# Mutating a minibinder against Phytophthora prefoldin subunit 4

The target is prefoldin subunit 4 from Phytophthora, possibly a single domain of it.

Target sequence: MLAQQQEVEADVRKEDQLRINEFGRNNAALHEIREQKKALKDKLDTLDDANTDLMMGEGDNVQLFIGESFVEASEDFAQEYLEKRVEEANNELTKLQAEESKLEARQAALKKVLYGRFGQSINLEDK

Starting binder sequence: SELERLLREYGVPVRVRGEDIVDVLKALTERMLEQASPEGRLSREEVRLLLRVARRELGDDYNAYFRVRKFIFKIVEENR

Co-folded model of the target and the binder:
């Protein structure tokens, strides 16, 4: 009984330490993903404002802010440029959402195992 | 919710309110356009409101948001 308990405890400690390390890495990754999603959503709001201003204009040449310079472009080119930027940002958000969901599912599984093993003697809350 | 308030304010029909959220947002856009007088087109503020509500309602369904966004800007372009 006692020797069997010690063997189980030793094996569990190695596995549990690996799970704790993975949980920490995944928390950091989730934090970064959520910050990237926020930045992309803010970028999309800015692009949507620019598209609105383009559509409300008189319809001739417009000034685009690319990099740190204004570039004169036709309205059609500007519309296509902004729409492409929106598509790119939406595609990246879709990728980040999928990765976030995968990590959240993994974190829930790790949390269930670690709280099941250690109860309240371990703190897995990051907030 | 802000969407529910707007649906009542602009008189979106009850039968539409039970449909897919993309179709609800399209109907709201059309109702707002119908009431855009005397200009006959959506204001900048109305377009921003529609986009904000669409992003809030569609959350992480970014492809659905993109479809609603394209519809809103199509309406804006058609009524310049």
């Amino acid at each position: 009984m006692l020797a069997q308990q010690q063997e189980v405890e030793a094996d569990v400690r190695k596995e549990d330490q690996l799970r704790i390390n993975e949980f920490g890495r995944n928390n950091a990754a989730l934090h970064e993903i959520r910050e990237q999603k926020k930045a992309l959503k803010d970028k999309l709001d800015t692009l949507d404002d620019a598209n609105t201003d383009l559509m409300m204009g008189e319809g001739d040449n417009v000034q685009l802010f690319i990099g740190e310079s204004f570039v004169e472009a036709s309205e059609d080119f500007a519309q296509e440029y902004l729409e492409k930027r929106v598509e790119e940002a939406n595609n990246e958000l879709t990728k980040l959402q999928a990765e976030e969901s995968k990590l959240e599912a993994r974190q829930a599984a790790l949390k269930k195992v670690l709280y099941g093993r250690f109860g309240q003697s371990i703190n897995l809350e990051d907030k | 919710s802000e969407l529910e308030r707007l649906l009542r304010e602009y008189g979106v029909p009850v039968r539409v309110r039970g449909e897919d959220i993309v179709d609800v947002l399209k109907a709201l856009t059309e109702r707002m356009l119908e009431q855009a007088s005397p200009e006959g087109r959506l204001s900048r503020e109305e377009v921003r409101l529609l986009l904000r509500v669409a992003r809030r309602e569609l959350g992480d369904d970014y492809n659905a948001y993109f479809r609603v966004r394209k519809f809103i800007f199509k309406i804006v372009e058609e009524n310049r």

All structures and binding outcomes here are a model's predictions, and none is measured experimentally.

## Trial 1: Arg69Phe + Phe73Lys + Glu77Arg

Q: On binder helix 4, Arg69 pairs with target Asp48 and touches Val86, Phe73 rests on target Asn51 and Met55, and Glu77 also meets Met55. What does replacing all three do?

A: The mutations are predicted to stabilize the complex, and this design becomes the running best. Phe69 now covers target Asn51 and Met55, Lys73 lies against Met55 and hydrogen-bonds to Gln79, and Arg77 forms a salt bridge with Glu75. Added positive charge plausibly suits this acidic surface, though no single mutation can be credited.

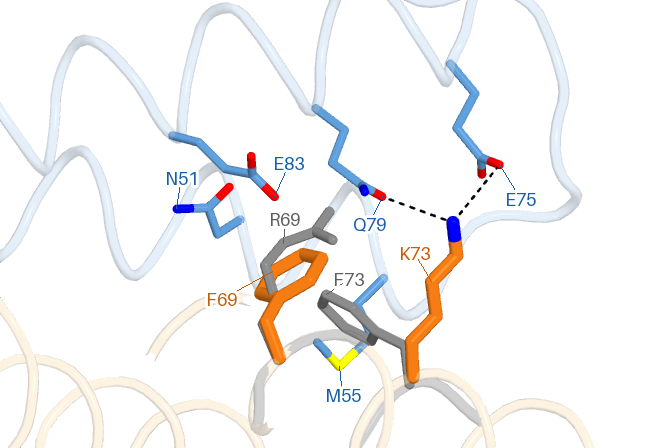
Phe73Lys and Arg69Phe, with old side chains gray, new ones orange, and target residues including Asn51, Met55 and Gln79 blue. In every panel, a dashed line is a polar contact in that particular model; the discussion ignores those that don't recur across predictions.

## Trial 2: Lys70Asp

Q: Binder Lys70, on helix 4, has no lasting target contact. Does reversing its charge matter?

A: Predicted binding is about the same, and the running best stands. Asp70 also finds no steady partner, which probably explains why.

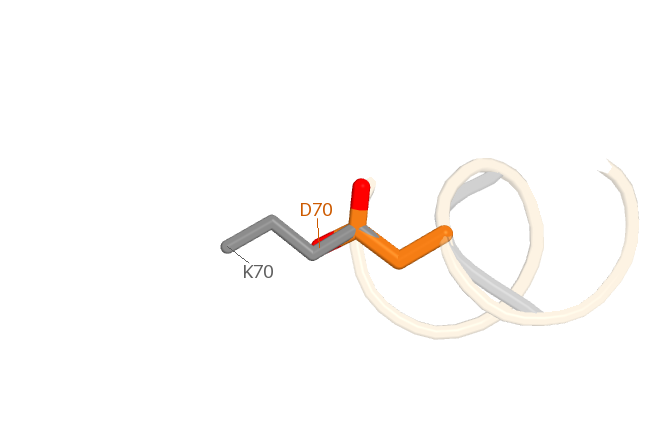
Lys70Asp, with no target residue near enough to draw.

## Trial 3: Arg44Asn

Q: Binder Arg44, on helix 3, touches target Thr52 and pairs with Asp53. What happens with asparagine?

A: The model finds binding about as likely, and the mutation is not kept. Asn44 meets target Met56 and the binder shifts, so new packing elsewhere may offset the lost salt bridges.

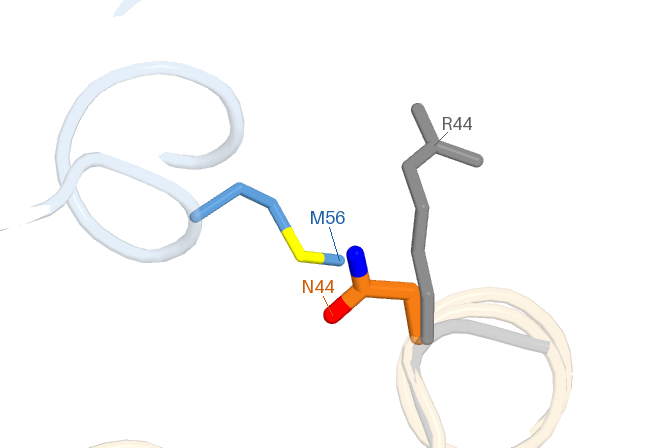
Arg44Asn beside target Met56.

## Trial 4: Tyr62Met + Lys70Asp

Q: On binder helix 4, Tyr62 rests against target Glu87, while Lys70 has no steady partner. How do methionine and aspartate fare?

A: The pair is predicted to stabilize the complex greatly and is carried forward. Met62 still meets target Glu87, and Asp70 grazes Gln79. Binder Arg44 gains a salt bridge to target Asp49, and binder Leu51 reaches Thr52. Since Lys70Asp alone changes little, flexible methionine may let the helices settle better, alone or together with Asp70.

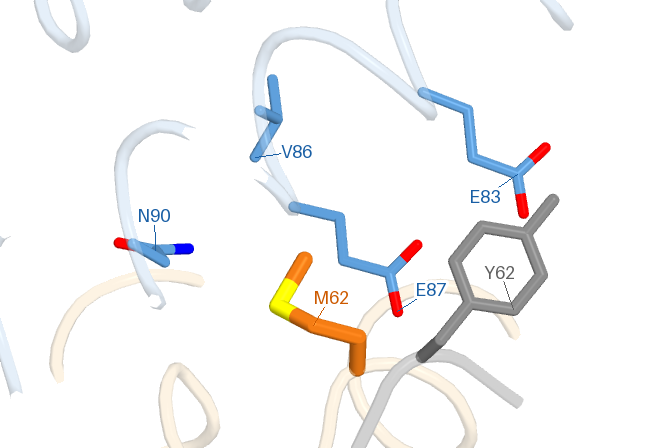
Tyr62Met among target Glu83, Val86, Glu87 and Asn90.

## Trial 5: Arg55Trp + Met62Val

Q: Binder Arg55, on helix 3, bridges to target Asp45 and Asp48 and touches Leu44 and Asn90. Binder Met62 meets Glu87. What do tryptophan and valine bring?

A: By the model, this design is far less likely to bind, and it is dropped. Trp55 leans on target Val86, while Val62 only brushes Glu83 and Glu87. Losing arginine's salt bridges is a likely cost, though valine's shorter reach may contribute.

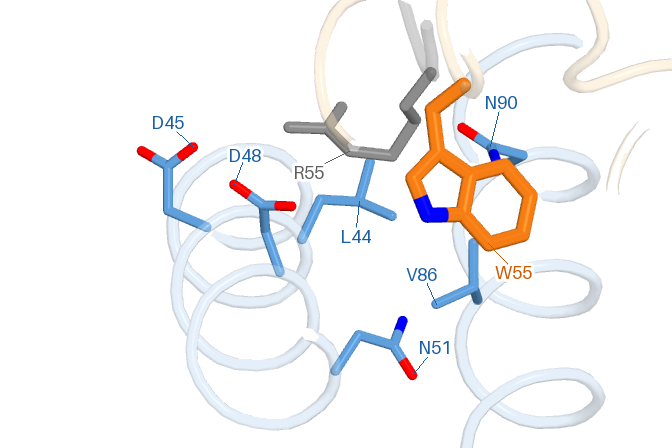
Arg55Trp with target Leu44, Asp45, Asp48 and Val86.

## Trial 6: Arg52Lys

Q: Binder Arg52, on helix 3, just grazes target Asp48. Does lysine behave differently?

A: Predicted stability hardly moves, so arginine stays. Lys52 keeps the same charge and the same marginal contact.

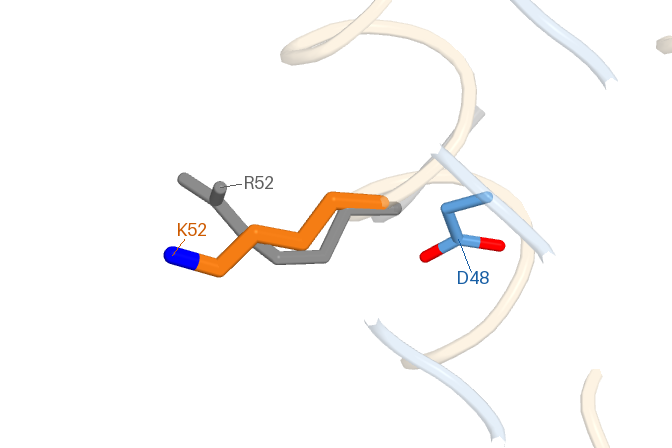
Arg52Lys near target Asp48.

## Trial 7: Phe69Val

Q: Binder Phe69 lies against target Asn51, Met55 and Gln79. What does a smaller hydrophobic residue do?

A: Binding is predicted to be about as likely, and Phe69 remains. Val69 retains only target Met55, suggesting that a modest nonpolar contact suffices here.

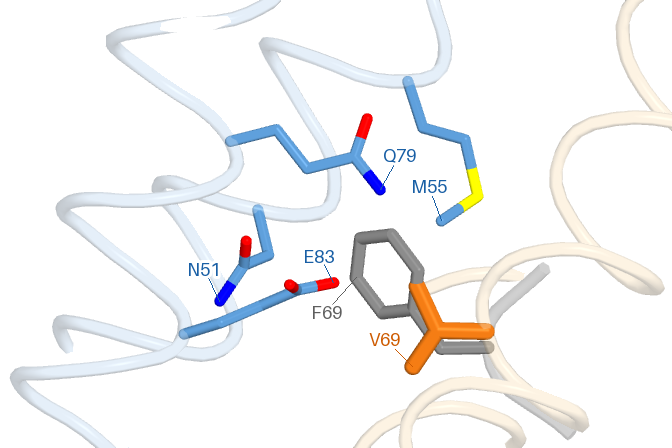
Phe69Val with target Asn51, Met55, Gln79 and Glu83.

## Trial 8: Phe69Tyr + Asp70Leu

Q: Binder Phe69 covers target Asn51, Met55 and Gln79, and binder Asp70 skims Gln79. What follows from tyrosine and leucine?

A: Together they are predicted to destabilize the complex and are discarded. Tyr69 keeps target Asn51 and Met55, but neither new residue holds Gln79. Val69 also gives up Gln79 without penalty, so the added hydroxyl or the loss of Asp70 seems a likelier cause.

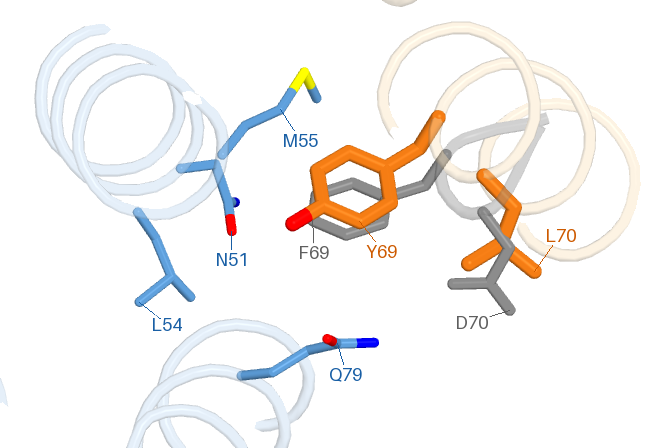
Phe69Tyr and Asp70Leu near target Asn51, Leu54, Met55 and Gln79.

## Trial 9: Leu51Phe + Gly59His

Q: Binder Leu51, on helix 3, sits against target Asn51, Thr52 and Met55, while Gly59, in a binder loop, grazes target Asn90. What if both grow?

A: The model makes binding far less likely, and neither is kept. Phe51 adds target Asp48, and His59 brushes Thr94 and Gln97. Binder Ile72 and Val76 lose target Met55 and Met56 respectively, so the added bulk may push helix 4 away.

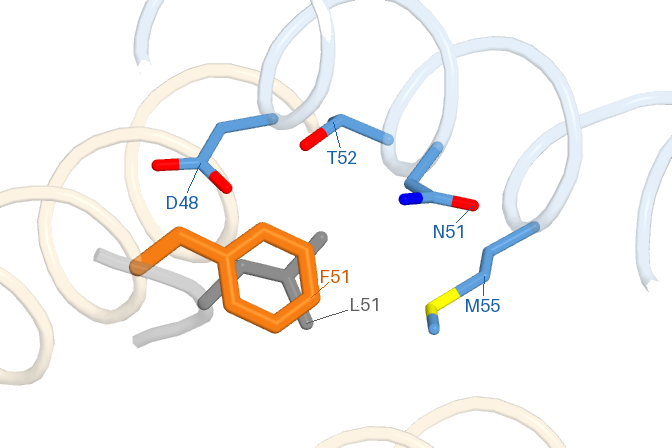
Leu51Phe against target Asp48, Asn51, Thr52 and Met55.

## Trial 10: Arg48Leu + Arg77Tyr + Arg80Asp

Q: Binder Arg48 (helix 3), Arg77 (helix 4) and Arg80 (the tail) pair with target Asp49, Glu75 and Glu58 respectively, and each hydrogen-bonds to target backbone. What does replacing them do?

A: Predicted stability is roughly unchanged, and the arginines stay. Leu48 rests on target Asp48 and Asp49, Tyr77 hydrogen-bonds to Glu75, and Asp80 has no stable partner. These salt bridges appear dispensable, at least with such substitute contacts.

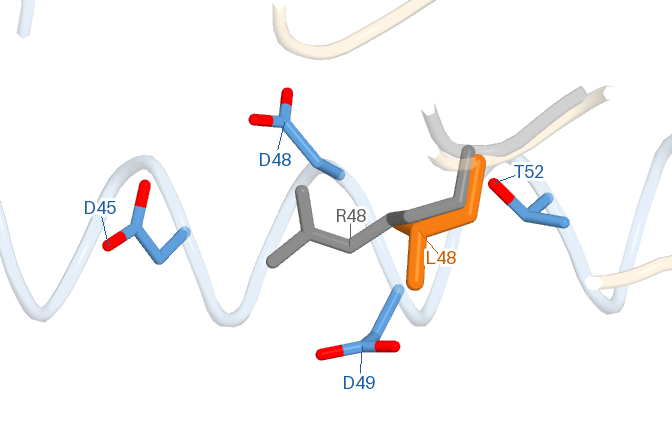
Arg48Leu with target Asp45, Asp48, Asp49 and Thr52.

## Trial 11: Leu51Lys + Arg80Lys

Q: Binder Leu51 contacts target Asn51, Thr52 and Met55, and binder Arg80 holds Glu58 and the Gly57 backbone. How does lysine do in both places?

A: A large destabilization is predicted, and the pair is rejected. The model cannot place the binder reliably, leaving no contacts to interpret. Since position 80 accepts aspartate in trial 10, burying a charge at 51 is the likelier problem.

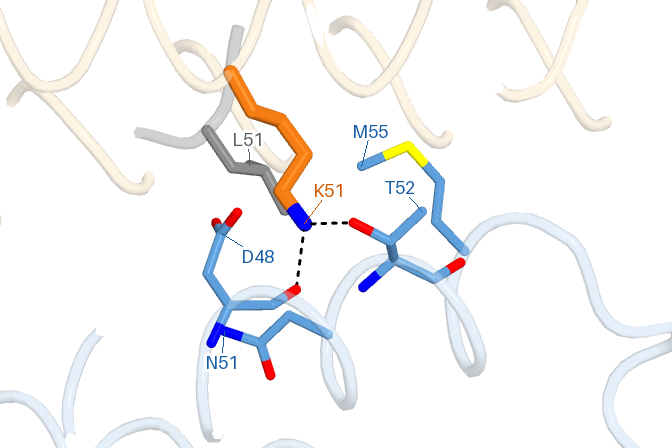
Leu51Lys with target Asp48, Asn51, Thr52 and Met55.

## Trial 12: Phe66Val + Arg77Gly + Arg80Lys

Q: Binder Phe66, on helix 4, touches target Glu83, while binder Arg77 and Arg80 hold Glu75, Glu58 and backbone around Met55 and Gly57. What comes of changing all three?

A: The design is much less likely to bind, by the model, and is set aside. Val66 and Gly77 lose contact, while Lys80 bonds to the backbone of target Met55 and Gly57. Leaving Glu75 without Arg77 may matter, and glycine may also loosen the helix.

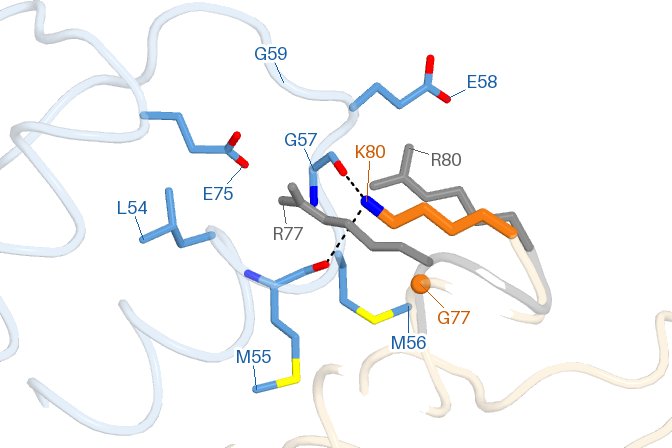
Arg80Lys and Arg77Gly near target Met55, Gly57, Glu58 and Glu75.

## Trial 13: Lys73Phe + Arg77Glu

Q: Binder Lys73 meets target Met55 and Gln79, and binder Arg77 holds Glu75 and the Leu54 and Met55 backbone. What if both revert to their starting residues?

A: The reversion is predicted to destabilize the complex severely and is not adopted. Phe73 keeps only target Met55, and Glu77 has no steady contact. Lost polar bonds and a negative charge near target Glu75 are plausible reasons.

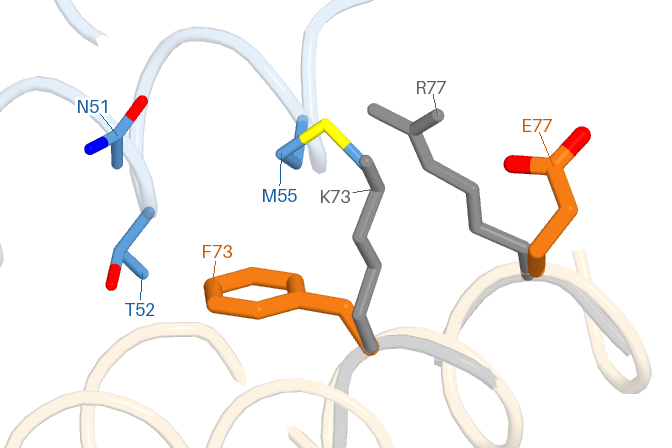
Lys73Phe and Arg77Glu with target Asn51, Thr52 and Met55.

## Trial 14: Arg44His

Q: Binder Arg44 pairs with target Asp49 and Asp53 and touches Thr52. How does histidine compare?

A: The model sees little difference in binding, so Arg44 remains. His44 lies on target Thr52 and Met56 and hydrogen-bonds to Asp53, apparently an adequate substitute.

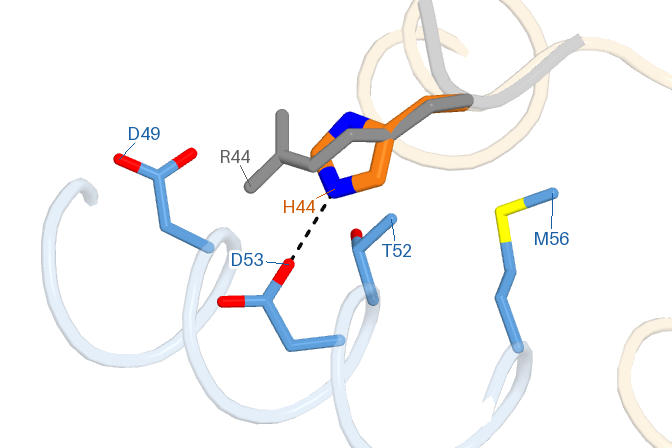
Arg44His among target Asp49, Thr52, Asp53 and Met56.

## Trial 15: Phe66Lys

Q: Binder Phe66 leans on target Glu83. What does lysine do there?

A: It makes the design more likely to bind, by the model, and joins the running best. Lys66 still touches target Glu83, while binder Val47, Arg55 and Met62 gain contact with Met55, Val86 and Glu83 respectively. A positive side chain probably suits this acidic neighbourhood, although no salt bridge appears.

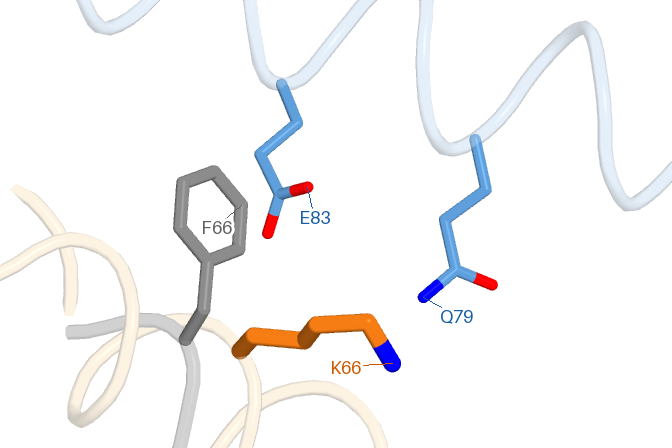
Phe66Lys beside target Gln79 and Glu83.

## Trial 16: Tyr65Ser

Q: Binder Tyr65, on helix 4, lightly touches target Asn51 and Glu83. What happens when it shrinks to serine?

A: Serine is predicted to destabilize the complex, so tyrosine stays. Ser65 has no steady target contact, and binder Arg55, Met62 and Lys66 each lose some packing. The ring may support these neighbours.

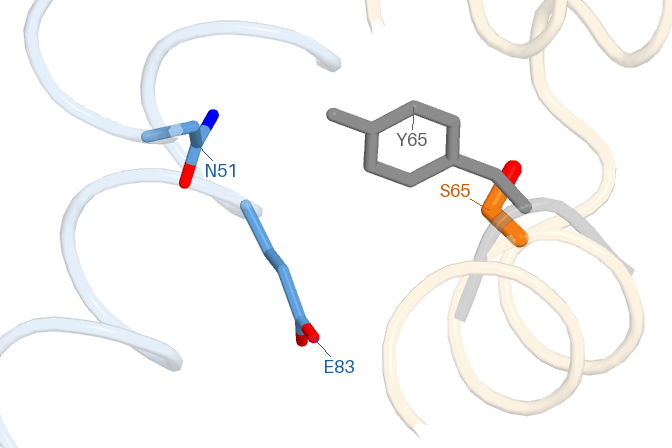
Tyr65Ser near target Asn51 and Glu83.

## Trial 17: Arg44Glu + Arg56His + Arg80Lys

Q: Binder Arg44 and Arg80 pair with target Asp53 and Glu58, while binder Arg56, on helix 3, grazes Asp45. How does the triple replacement fare?

A: Predicted binding falls sharply, and the running best stands. Glu44 touches target Met56 but sits near the like-charged Asp53, His56 loses contact, and Lys80 keeps only backbone bonds. Because asparagine and histidine are tolerated at 44, repulsion there is a reasonable suspect, though it is not isolated.

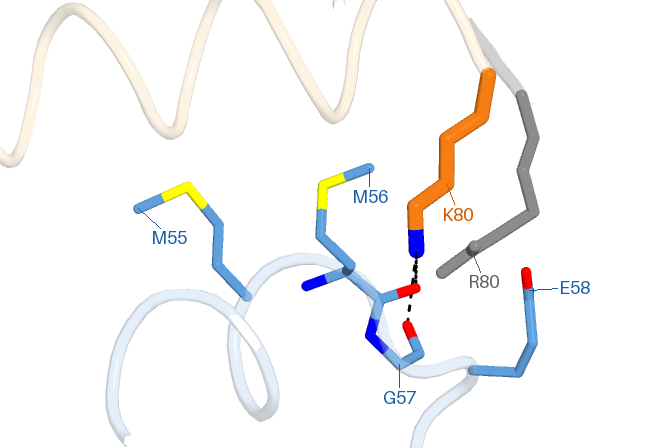
Arg80Lys beside target Met55, Met56, Gly57 and Glu58.

## Trial 18: Arg55Tyr + Lys73Ile

Q: Binder Arg55 bridges to target Asp45 and Asp48, and binder Lys73 engages Met55, Glu75 and Gln79. What do uncharged replacements do?

A: By the model, binding becomes far less likely, and both are dropped. No dependable arrangement of the complex emerges. Removing salt bridges from both helices is a plausible cause.

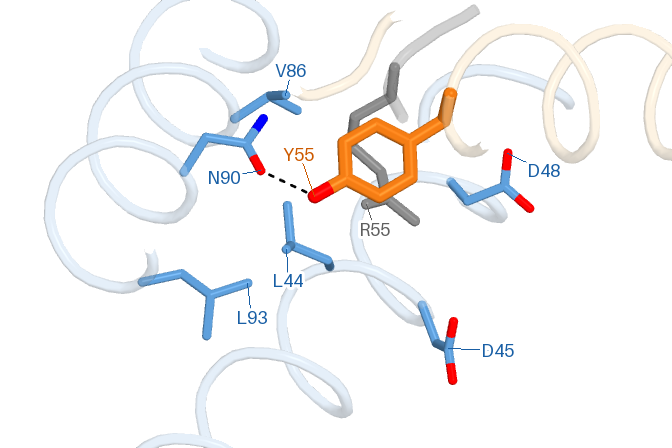
Arg55Tyr with target Leu44, Asp45, Asp48 and Val86.

## Trial 19: Phe69Arg + Lys73Phe

Q: Binder Phe69 and Lys73 share target Met55 and Gln79, and Lys73 also pairs with Glu75. What does restoring their starting residues do?

A: It is predicted to destabilize the complex greatly and is not kept. Arg69 pairs with target Glu83, and Phe73 covers Asn51, Thr52 and Met55. Binder Arg44, Val47 and Leu51 lose contacts on that same patch, suggesting that the ring competes with helix 3.

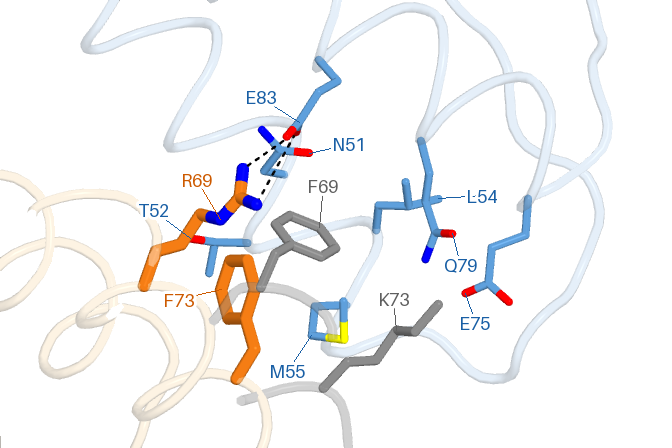
Lys73Phe and Phe69Arg with target Asn51, Thr52, Met55, Glu75 and Glu83.

## The final design

The overall best comes from trial 15 and carries Tyr62Met + Phe66Lys + Arg69Phe + Lys70Asp + Phe73Lys + Glu77Arg. It has a confidently modelled interface and is predicted to be far more likely to bind than the start.

Final sequence: SELERLLREYGVPVRVRGEDIVDVLKALTERMLEQASPEGRLSREEVRLLLRVARRELGDDMNAYKRVFDFIKKIVRENR

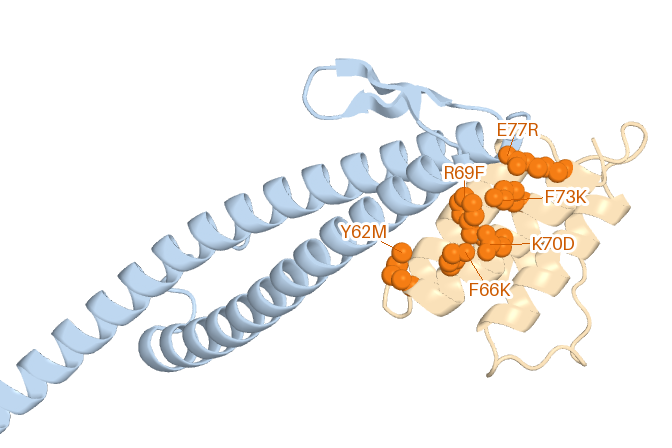
The final complex, with the target pale blue, the binder pale orange, and side chains that differ from the start as orange spheres.

## What this target wants from a binder

The predictions favor nonpolar packing around target Met55, bordered by positive side chains facing the target's acids. At the centre, they favor leucine at binder position 51 and phenylalanine or valine at 69, with Val47, Ile72 and Val76 completing the patch.

Around it, they favor binder Arg55 for target Asp45 and Asp48, Lys73 for Glu75 and Gln79, and a residue at 77 that can bond to Glu75. Near target Glu83, they favor binder Lys66, Tyr65 and Met62, the last tested together with Asp70. Binder positions 44, 48, 52 and 80 each tolerate some change.

The predictions argue against shrinking Tyr65 to serine. With less certainty, because these mutations come in combinations, they also disfavor charge or extra bulk at 51, aromatics at 55, hydrophobic residues at 73, glycine at 77, and glutamate at 44 or 77.